# Mutating a nanobody against a bacterial azoreductase

The target, a bacterial FMN-dependent NADH-azoreductase: MTHILIVESSPRGTESASRKLTGKLRERLEMQYPEATIIERDLVKDALPQLDQPTLKAISTKDPVEAESLKEAAYLSDQLVDELMMSDLLVIACPMWNFGIPPSLKAWIDYVVRAGKTFNYAGAG

The starting nanobody: QVQLVESGGGLVQAGDSLTLSCAASGRTDSANAYGWFRQHPGKEREFVASIFRFTGRPYYADSVKGRFTISRDDVKNMVYLQMNSLKPEDTAVYYCAATSTLPRYGKSEDYDYWGQGTQVTVSS

Predicted structure:
């Protein structure tokens, strides 16, 4: 079964032009992959906590995380990495903002781009 | 669609070790996470350990940290729970669980598939 992950970062909710385009893309994907599982990760509706650099380094390991505050961040990171790694197709909806990406999308990247986890899977393939 | 069969339970003495096994079959390619839960007589199932499929990071309940180890074998579709330094308080029916969703920490209601359970009895 094909797994498709759509990551939405538009700040304007359901009436935005970016979200309308994402909706049309989803309809096309449903037509082309009628048996596919499509997951939407809406980073505006379900905002991710920001991480500092020590926390980012701590959550990159395979070892158990003992500190309670680090455990929450590590668990969320593991959920998001597994969501990404299950997908066969990734769609990133990223509106144009002042020569950069939305802060919400940067937060998602911080959770999922982990040395030896998501990067190695891409590099090893 | 995922079938889970636990094995390895039994009667042991306090301080002993025991390894539980969970054989997964069916559409195991859709499983995101595996967990072990246990149920003491007259109580609701409580979280013991979990492991994510792709990151492989284990999570443990405080009551078992340092004594229990969860692991997976993707080739054999097996999930294990190594239980060391067993205490009478560990006496329970142990359940293997799996989910195709993203389970919250320790929440049994987020797991879709369950085994029949295996009894572990620790005598003093």
């Amino acid at each position: 079964m094909t797994h498709i992950l759509i990551v939405e970062s538009s700040p304007r909710g359901t009436e935005s032009a970016s979200r309308k385009l994402t909706g049309k893309l989803r309809e096309r994907l449903e037509m082309q992959y009628p048996e596919a599982t499509i997951i939407e990760r809406d980073l505006v509706k379900d905002a991710l906590p920001q991480l500092d650099q020590p926390t980012l380094k701590a959550i990159s390991t395979k070892d158990p995380v003992e500190a309670e505050s680090l455990k929450e961040a590590a668990y969320l990171s593991d959920q998001l990495v597994d969501e990404l790694m299950m997908s066969d197709l990734l769609v990133i909806a990223c509106p144009m903002w002042n020569f950069g990406i939305p802060p919400s999308l940067k937060a998602w990247i911080d959770y999922v781009v982990r040395a030896g986890k998501t990067f190695n899977y891409a590099g090893a393939g | 669609q995922v079938q889970l069969v636990e094995s390895g339970g039994g009667l042991v003495q306090a301080g002993d070790s025991l390894t539980l096994s969970c054989a997964a079959s069916g559409r195991t390619d859709s499983a995101n996470a595996y967990g072990w839960f246990r149920q003491h007589p007259g109580k609701e199932r409580e979280f013991v350990a979990s492991i994510f499929r792709f990151t492989g990071r284990p999570y443990y309940a405080d009551s078992v940290k340092g004594r229990f180890t969860i692991s997976r074998d993707d080739v054999k579709n097996m999930v294990y729970l190594q239980m060391n330094s067993l205490k009478p308080e560990d006496t329970a029916v142990y359940y293997c669980a799996a989910t195709s969703t993203l389970p919250r920490y320790g929440k049994s209601e987020d797991y879709d598939y369950w085994g029949q359970g295996t009894q572990v009895t620790v005598s003093s």

Residues are numbered sequentially along each chain, without an antibody numbering scheme. Every structure and outcome here is computed, so all statements about binding are predictions rather than measurements.

The starting nanobody lies against a helical stretch of the target that displays Y75, the acidic D78, D82 and E83, and the nonpolar M85 and M86. Its CDR2 loop supplies most of the contacts, while CDR3 reaches Y75, Q79 and E83, and CDR1 touches M86. Each step mutates the nanobody and compares the result with the working design, the best one so far.

## Step 1: F54I

In CDR2, F54 rests against the target's D82, M85 and M86 and makes a backbone hydrogen bond to D82. Isoleucine here is disfavored by the calculation, and the starting sequence stays. No reliable complex is predicted. A flat ring may cover the methionines better than a shorter, branched side chain does.

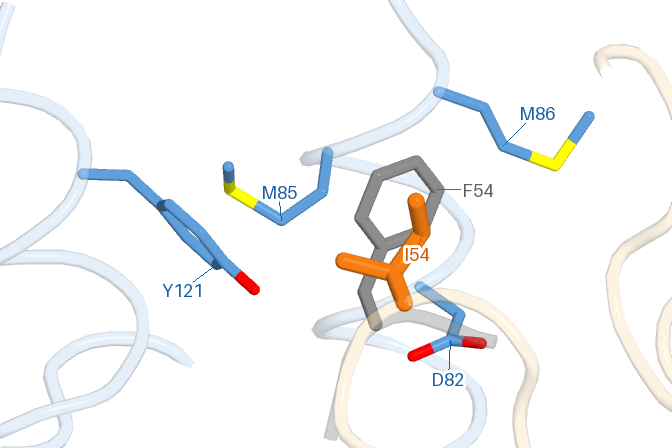
F54I overlaid on the earlier pose near D82, M85 and M86, with the old side chain gray, the new one orange and target residues blue. Dashes in these pictures mark polar contacts in a single prediction; the description keeps to bonds found in a majority of the models.

## Step 2: F54W + Y105H

This pair enlarges the ring beside the target's methionines and replaces Y105, the CDR3 residue lying against target Y75. The calculation strongly disfavors it and cannot place the nanobody with confidence. Tryptophan may be too bulky, or histidine too small and polar, but their effects cannot be separated.

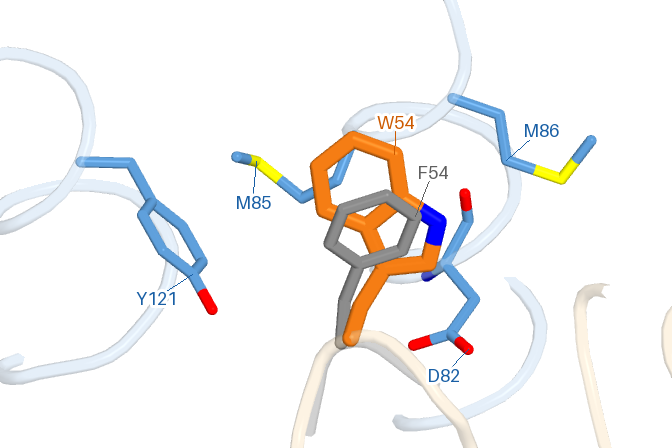
F54W overlaid on the earlier pose, with target D82, M85, M86 and Y121.

## Step 3: T55Y

T55 in CDR2 hydrogen bonds to target D78, touches V81, and uses its backbone to bond with D82 and K117. The calculation is indifferent to tyrosine, so threonine stays.

The pose shifts and Y55 leans on D82. Nanobody S50, Y60 and K65 gain polar contacts with target Y75, K71 and E68, respectively, while N32 leaves M86 and F54 loses side-chain contact with D82 and M85. Gains and losses appear to cancel.

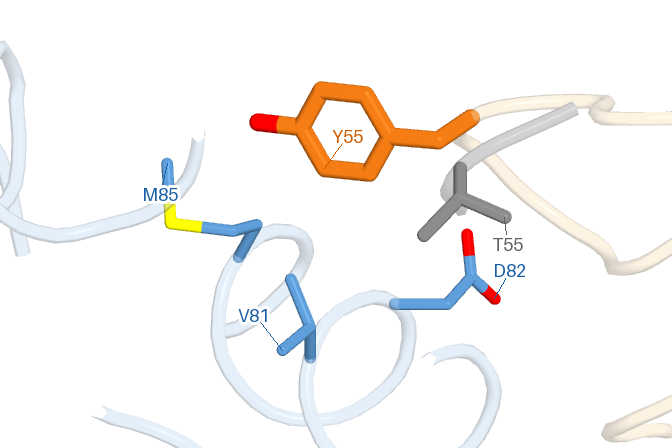
T55Y with target V81, D82 and M85, the old binder overlaid on the new pose.

## Step 4: N32K + F54I

N32 in CDR1 touches target M86, as does F54. Lysine at the first position with isoleucine at the second is strongly disfavored, and no dependable pose emerges. F54I is already unfavorable alone, so this result says little about lysine itself.

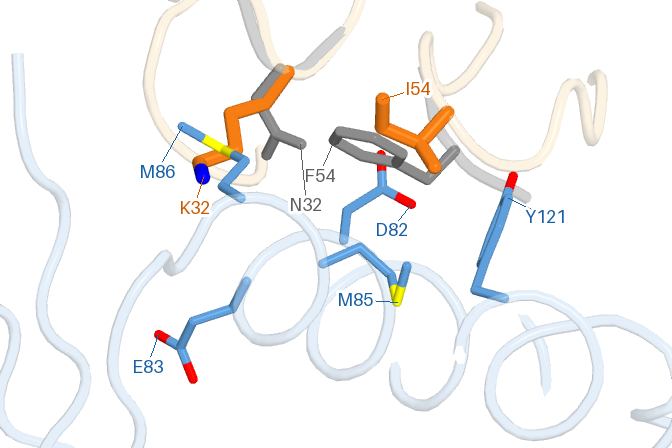
N32K + F54I overlaid on the earlier pose, with target D82, E83, M85 and M86.

## Step 5: P58V + Y105D

P58 in CDR2 contacts target P64, and Y105 contacts Y75. The calculation weighs heavily against replacing them with valine and aspartate, leaving the binding mode unresolved. Removing proline could loosen the loop, and aspartate trades a broad ring for a small charged group. Either could be responsible.

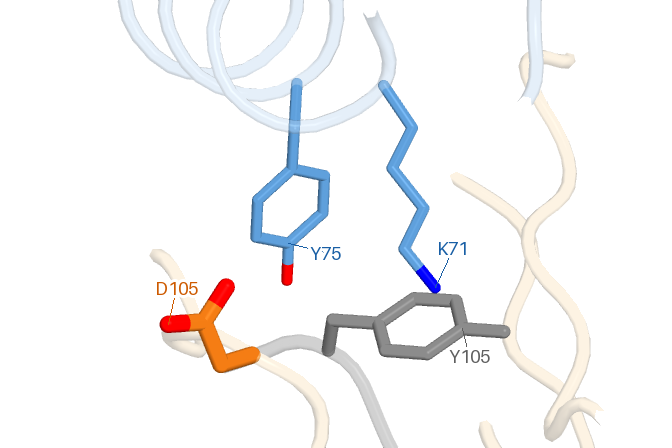
Y105D with target K71 and Y75.

## Step 6: F52L + L102F

F52 in CDR2 lies across target Y75, D78, Q79 and D82. L102 in CDR3 touches Q79 and E83, with a backbone hydrogen bond to Q79. Exchanging the two residue types is favored by the calculation, and both mutations enter the working design.

In a shifted pose, L52 gives up Y75. F102 loses the backbone bond but extends its reach to R41 and L80, and the nanobody's T55 moves its side-chain hydrogen bond from D78 to D82. The larger ring plausibly fills space between the target's helix and a neighboring strand, although the gain belongs to the pair.

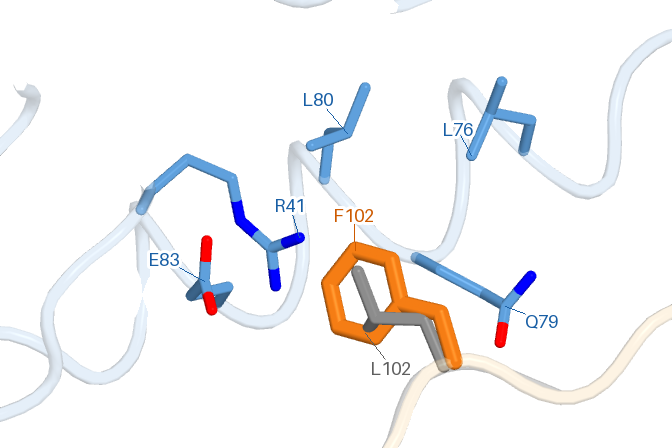
L102F with target R41, L76, Q79, L80 and E83, the old binder overlaid on the new pose.

## Step 7: R104K

R104 in CDR3 only grazes target Y75, and lysine preserves its charge. This mutation is strongly disfavored by the calculation.

K104 brushes Y75 and Q79, while F102 loses R41 and L80, and small contacts return in CDR1 and CDR2. The direct contacts of position 104 do not explain so large an effect. Arginine may help hold CDR3 in the shape that positions F102.

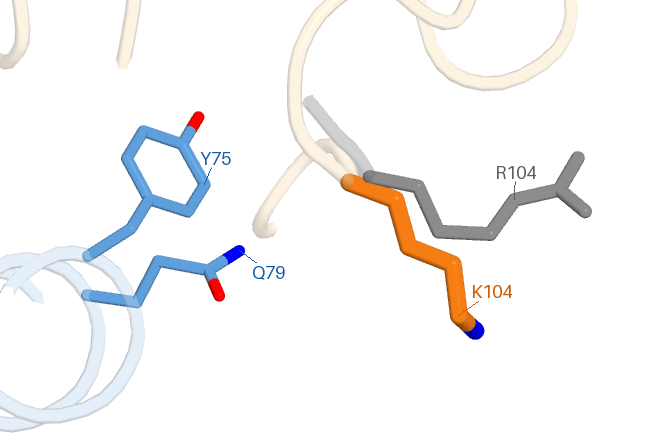
R104K with target Y75 and Q79, the old binder overlaid on the new pose.

## Step 8: T55S + R104K

T55 now touches target D82 and bonds to it through both backbone and side chain, while R104 sits at the edge of Y75. Serine and lysine together are strongly disfavored, with no trustworthy complex to inspect. R104K alone could account for this, so the effect of removing threonine's methyl group remains unknown.

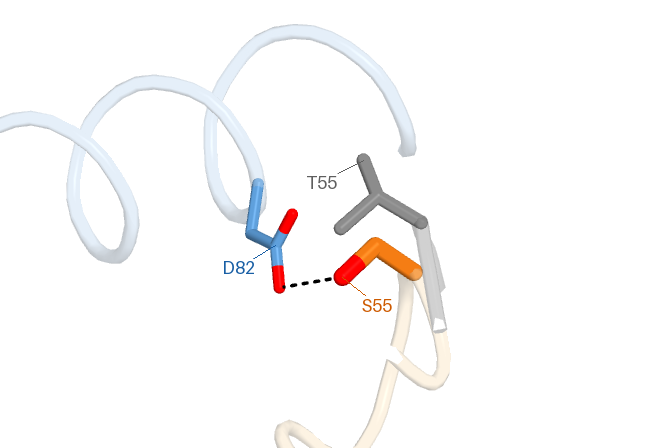
T55S with target D82.

## Step 9: N32K

In the working design, N32 has only glancing contact with target D82 and M86. The calculation favors lysine, which is carried forward.

K32 forms a salt bridge with E83, and F102 adds contact with L76. Pairing with the acidic helix apparently outweighs the nearby positive charge of target R41. The same mutation appears in step 4, with F54I and on a different background, which shows how little a combined result reveals about one member.

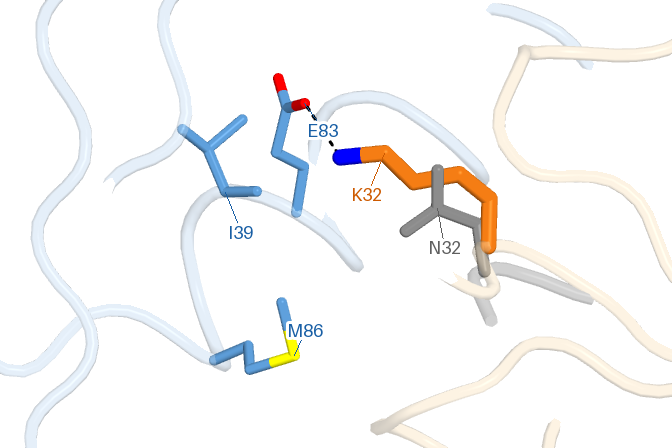
N32K with target I39, E83 and M86.

## Step 10: D29K + Y59R

D29 in CDR1 lightly touches target T37. Y59 in CDR2 lies against Y75 and hydrogen bonds to D78. Making both positions positive is strongly disfavored by the calculation, and the pose becomes uncertain. Losing the tyrosine ring and reversing the charge at 29 are both possible causes. An acidic helix does not ensure that added positive charge helps.

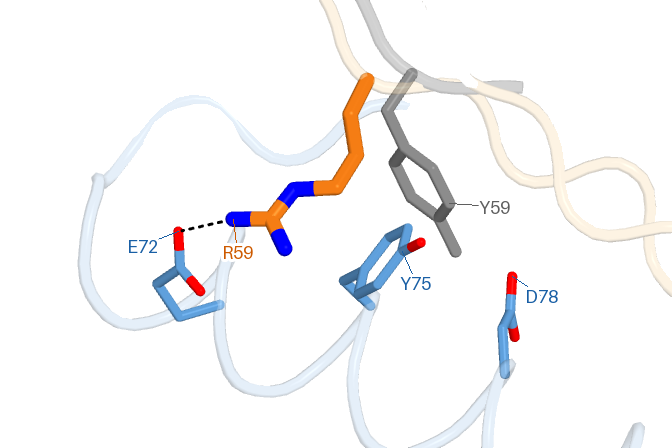
Y59R with target E72, Y75 and D78.

## Step 11: T55G

Glycine removes the side chain with which T55 touches and hydrogen bonds to target D82. The calculation strongly disfavors this mutation and yields no convincing pose. Since tyrosine is tolerated on the starting design, threonine's particular hydrogen bond may matter less than having a side chain to meet D82 and restrain the loop.

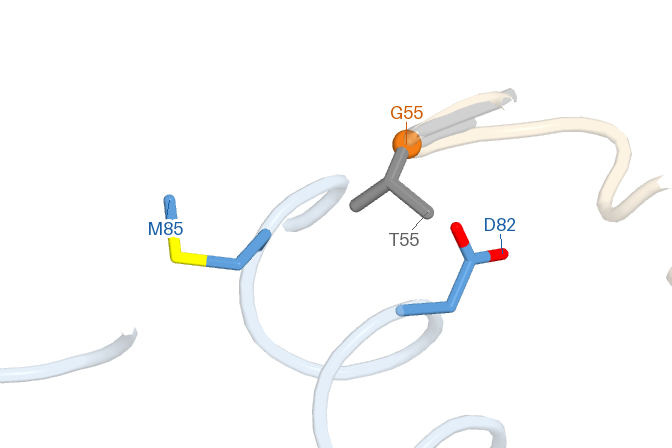
T55G overlaid on the earlier pose, with target D82 and M85.

## Step 12: K32E

K32 pairs with target E83 and sits near R41. Reversing its charge is strongly disfavored, and the nanobody can no longer be placed reliably. Glutamate might in principle pair with R41, but it would also face E83. Together, the results for asparagine, lysine and glutamate suggest that the acidic residue sets the preference here.

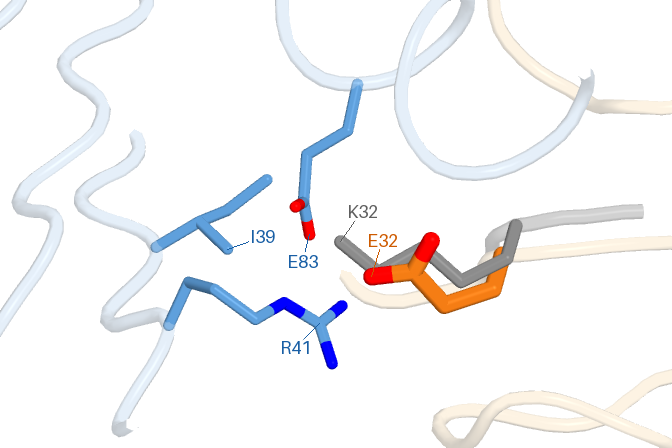
K32E with target I39, R41 and E83.

## Step 13: Y105G

Y105 now lies against target K71, E72 and Y75 and hydrogen bonds to K71. Glycine is strongly disfavored by the calculation, which finds no secure pose. The lost ring surface, lost hydrogen bond and added flexibility probably all contribute. This single mutation also makes the loss of Y105 a plausible factor in steps 2 and 5.

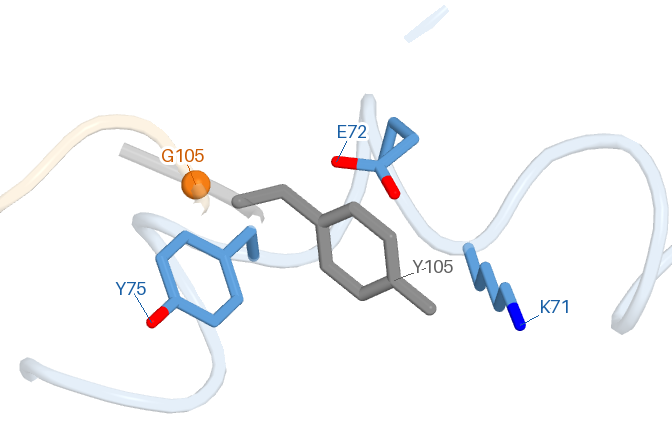
Y105G with target K71, E72 and Y75.

## Step 14: D29G + F54V

D29 skims target T37, while F54 covers M85 and M86 and bonds to D82 through its backbone. The calculation disfavors shrinking both.

V54 keeps these contacts and also touches D82, and G29 grazes M86. At the far end of the interface, the nanobody's Y60 and Y105 lose their hydrogen bonds to target K71, although Y59 now touches it. The nanobody may be seated less well, but neither mutation can be singled out.

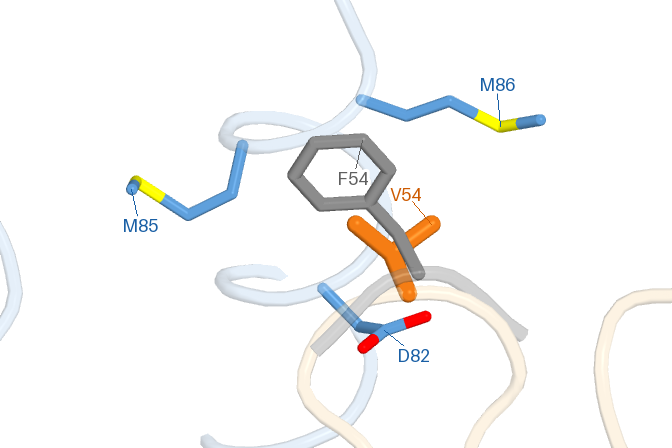
F54V with target D82, M85 and M86.

## Step 15: S30R

S30 in CDR1 has no consistent contact with the target. Arginine is favored by the calculation and joins the working design.

R30 hydrogen bonds to the backbone of target I38, and neighboring D29 gains a backbone hydrogen bond to H3, while L52 loses Q79. The long side chain appears to tie CDR1 to the strands beside the helix, extending the interface.

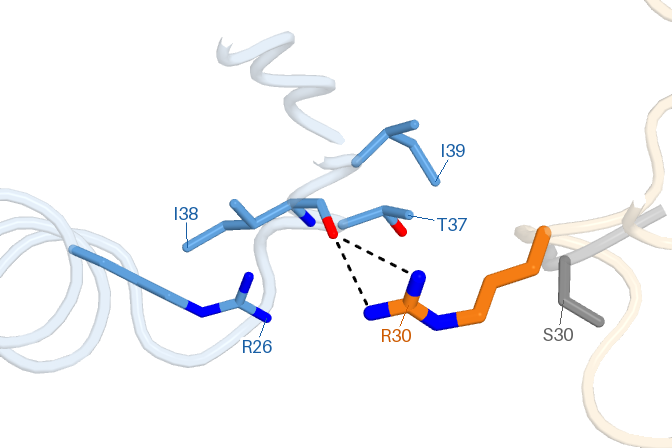
S30R with target R26, T37, I38 and I39.

## Step 16: L52M

L52 sits against target D78 and D82. Methionine, longer and more flexible, is disfavored by the calculation, so leucine stays.

M52 additionally reaches Y75 and Q79, much as the original phenylalanine does. A broader footprint therefore need not improve the prediction. A compact side chain may let the surrounding loops settle better, though the contacts alone do not show why.

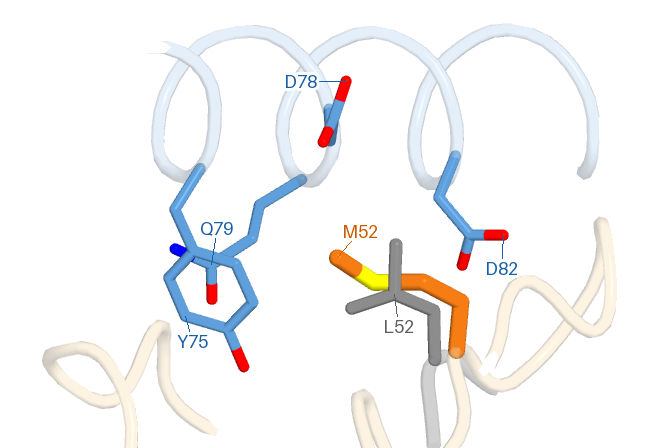
L52M with target Y75, D78, Q79 and D82.

## Step 17: D29Y

D29 now hydrogen bonds to target T37 and, through its backbone, to H3. The calculation disfavors tyrosine, and aspartate is retained.

Y29 rests against T37 without either bond, and R30 loses its bond to I38. Nanobody Y59 gains contact with D78, evidently too little to compensate. The ring probably disrupts the polar network linking CDR1 to the strands.

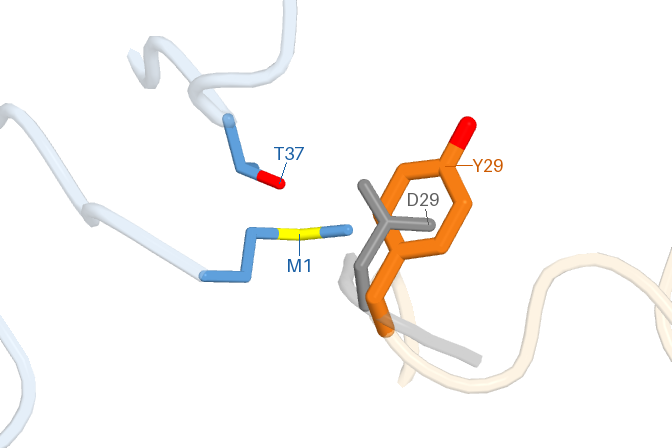
D29Y with target M1 and T37.

## The resulting design

The best design carries S30R + N32K + F52L + L102F. The calculation strongly favors it over the starting nanobody and predicts its interface with confidence.

Its sequence: QVQLVESGGGLVQAGDSLTLSCAASGRTDRAKAYGWFRQHPGKEREFVASILRFTGRPYYADSVKGRFTISRDDVKNMVYLQMNSLKPEDTAVYYCAATSTFPRYGKSEDYDYWGQGTQVTVSS

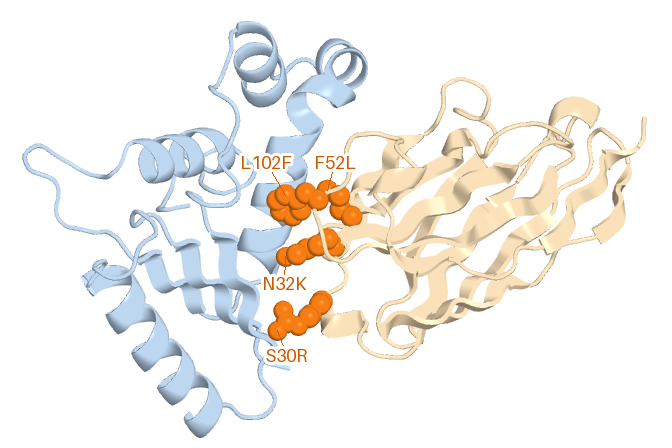
The final complex, with the target pale blue, the nanobody pale orange and the mutated side chains as orange spheres.

## What this target wants from a binder

The predictions favor a binder that combines rings against the helix with well-placed polar groups. At nanobody position 54, they favor phenylalanine over the target's M85 and M86, and at 105, tyrosine against K71, E72 and Y75. Phenylalanine at 102, reaching R41, L76 and L80, is favored together with a compact leucine at 52.

The acidic face is met by nanobody K32 at E83, by T55 and the CDR2 backbone at D82, and by R57 and Y59 at D78. Beside the helix, the predictions favor D29 and R30 for hydrogen bonding to the target's H3, T37 and I38. They also favor keeping R104, despite its slight direct contact.

The changes to avoid, according to the calculation, are a negative charge at 32, glycine at 55 or 105, isoleucine at 54, methionine at 52, tyrosine at 29 and lysine at 104.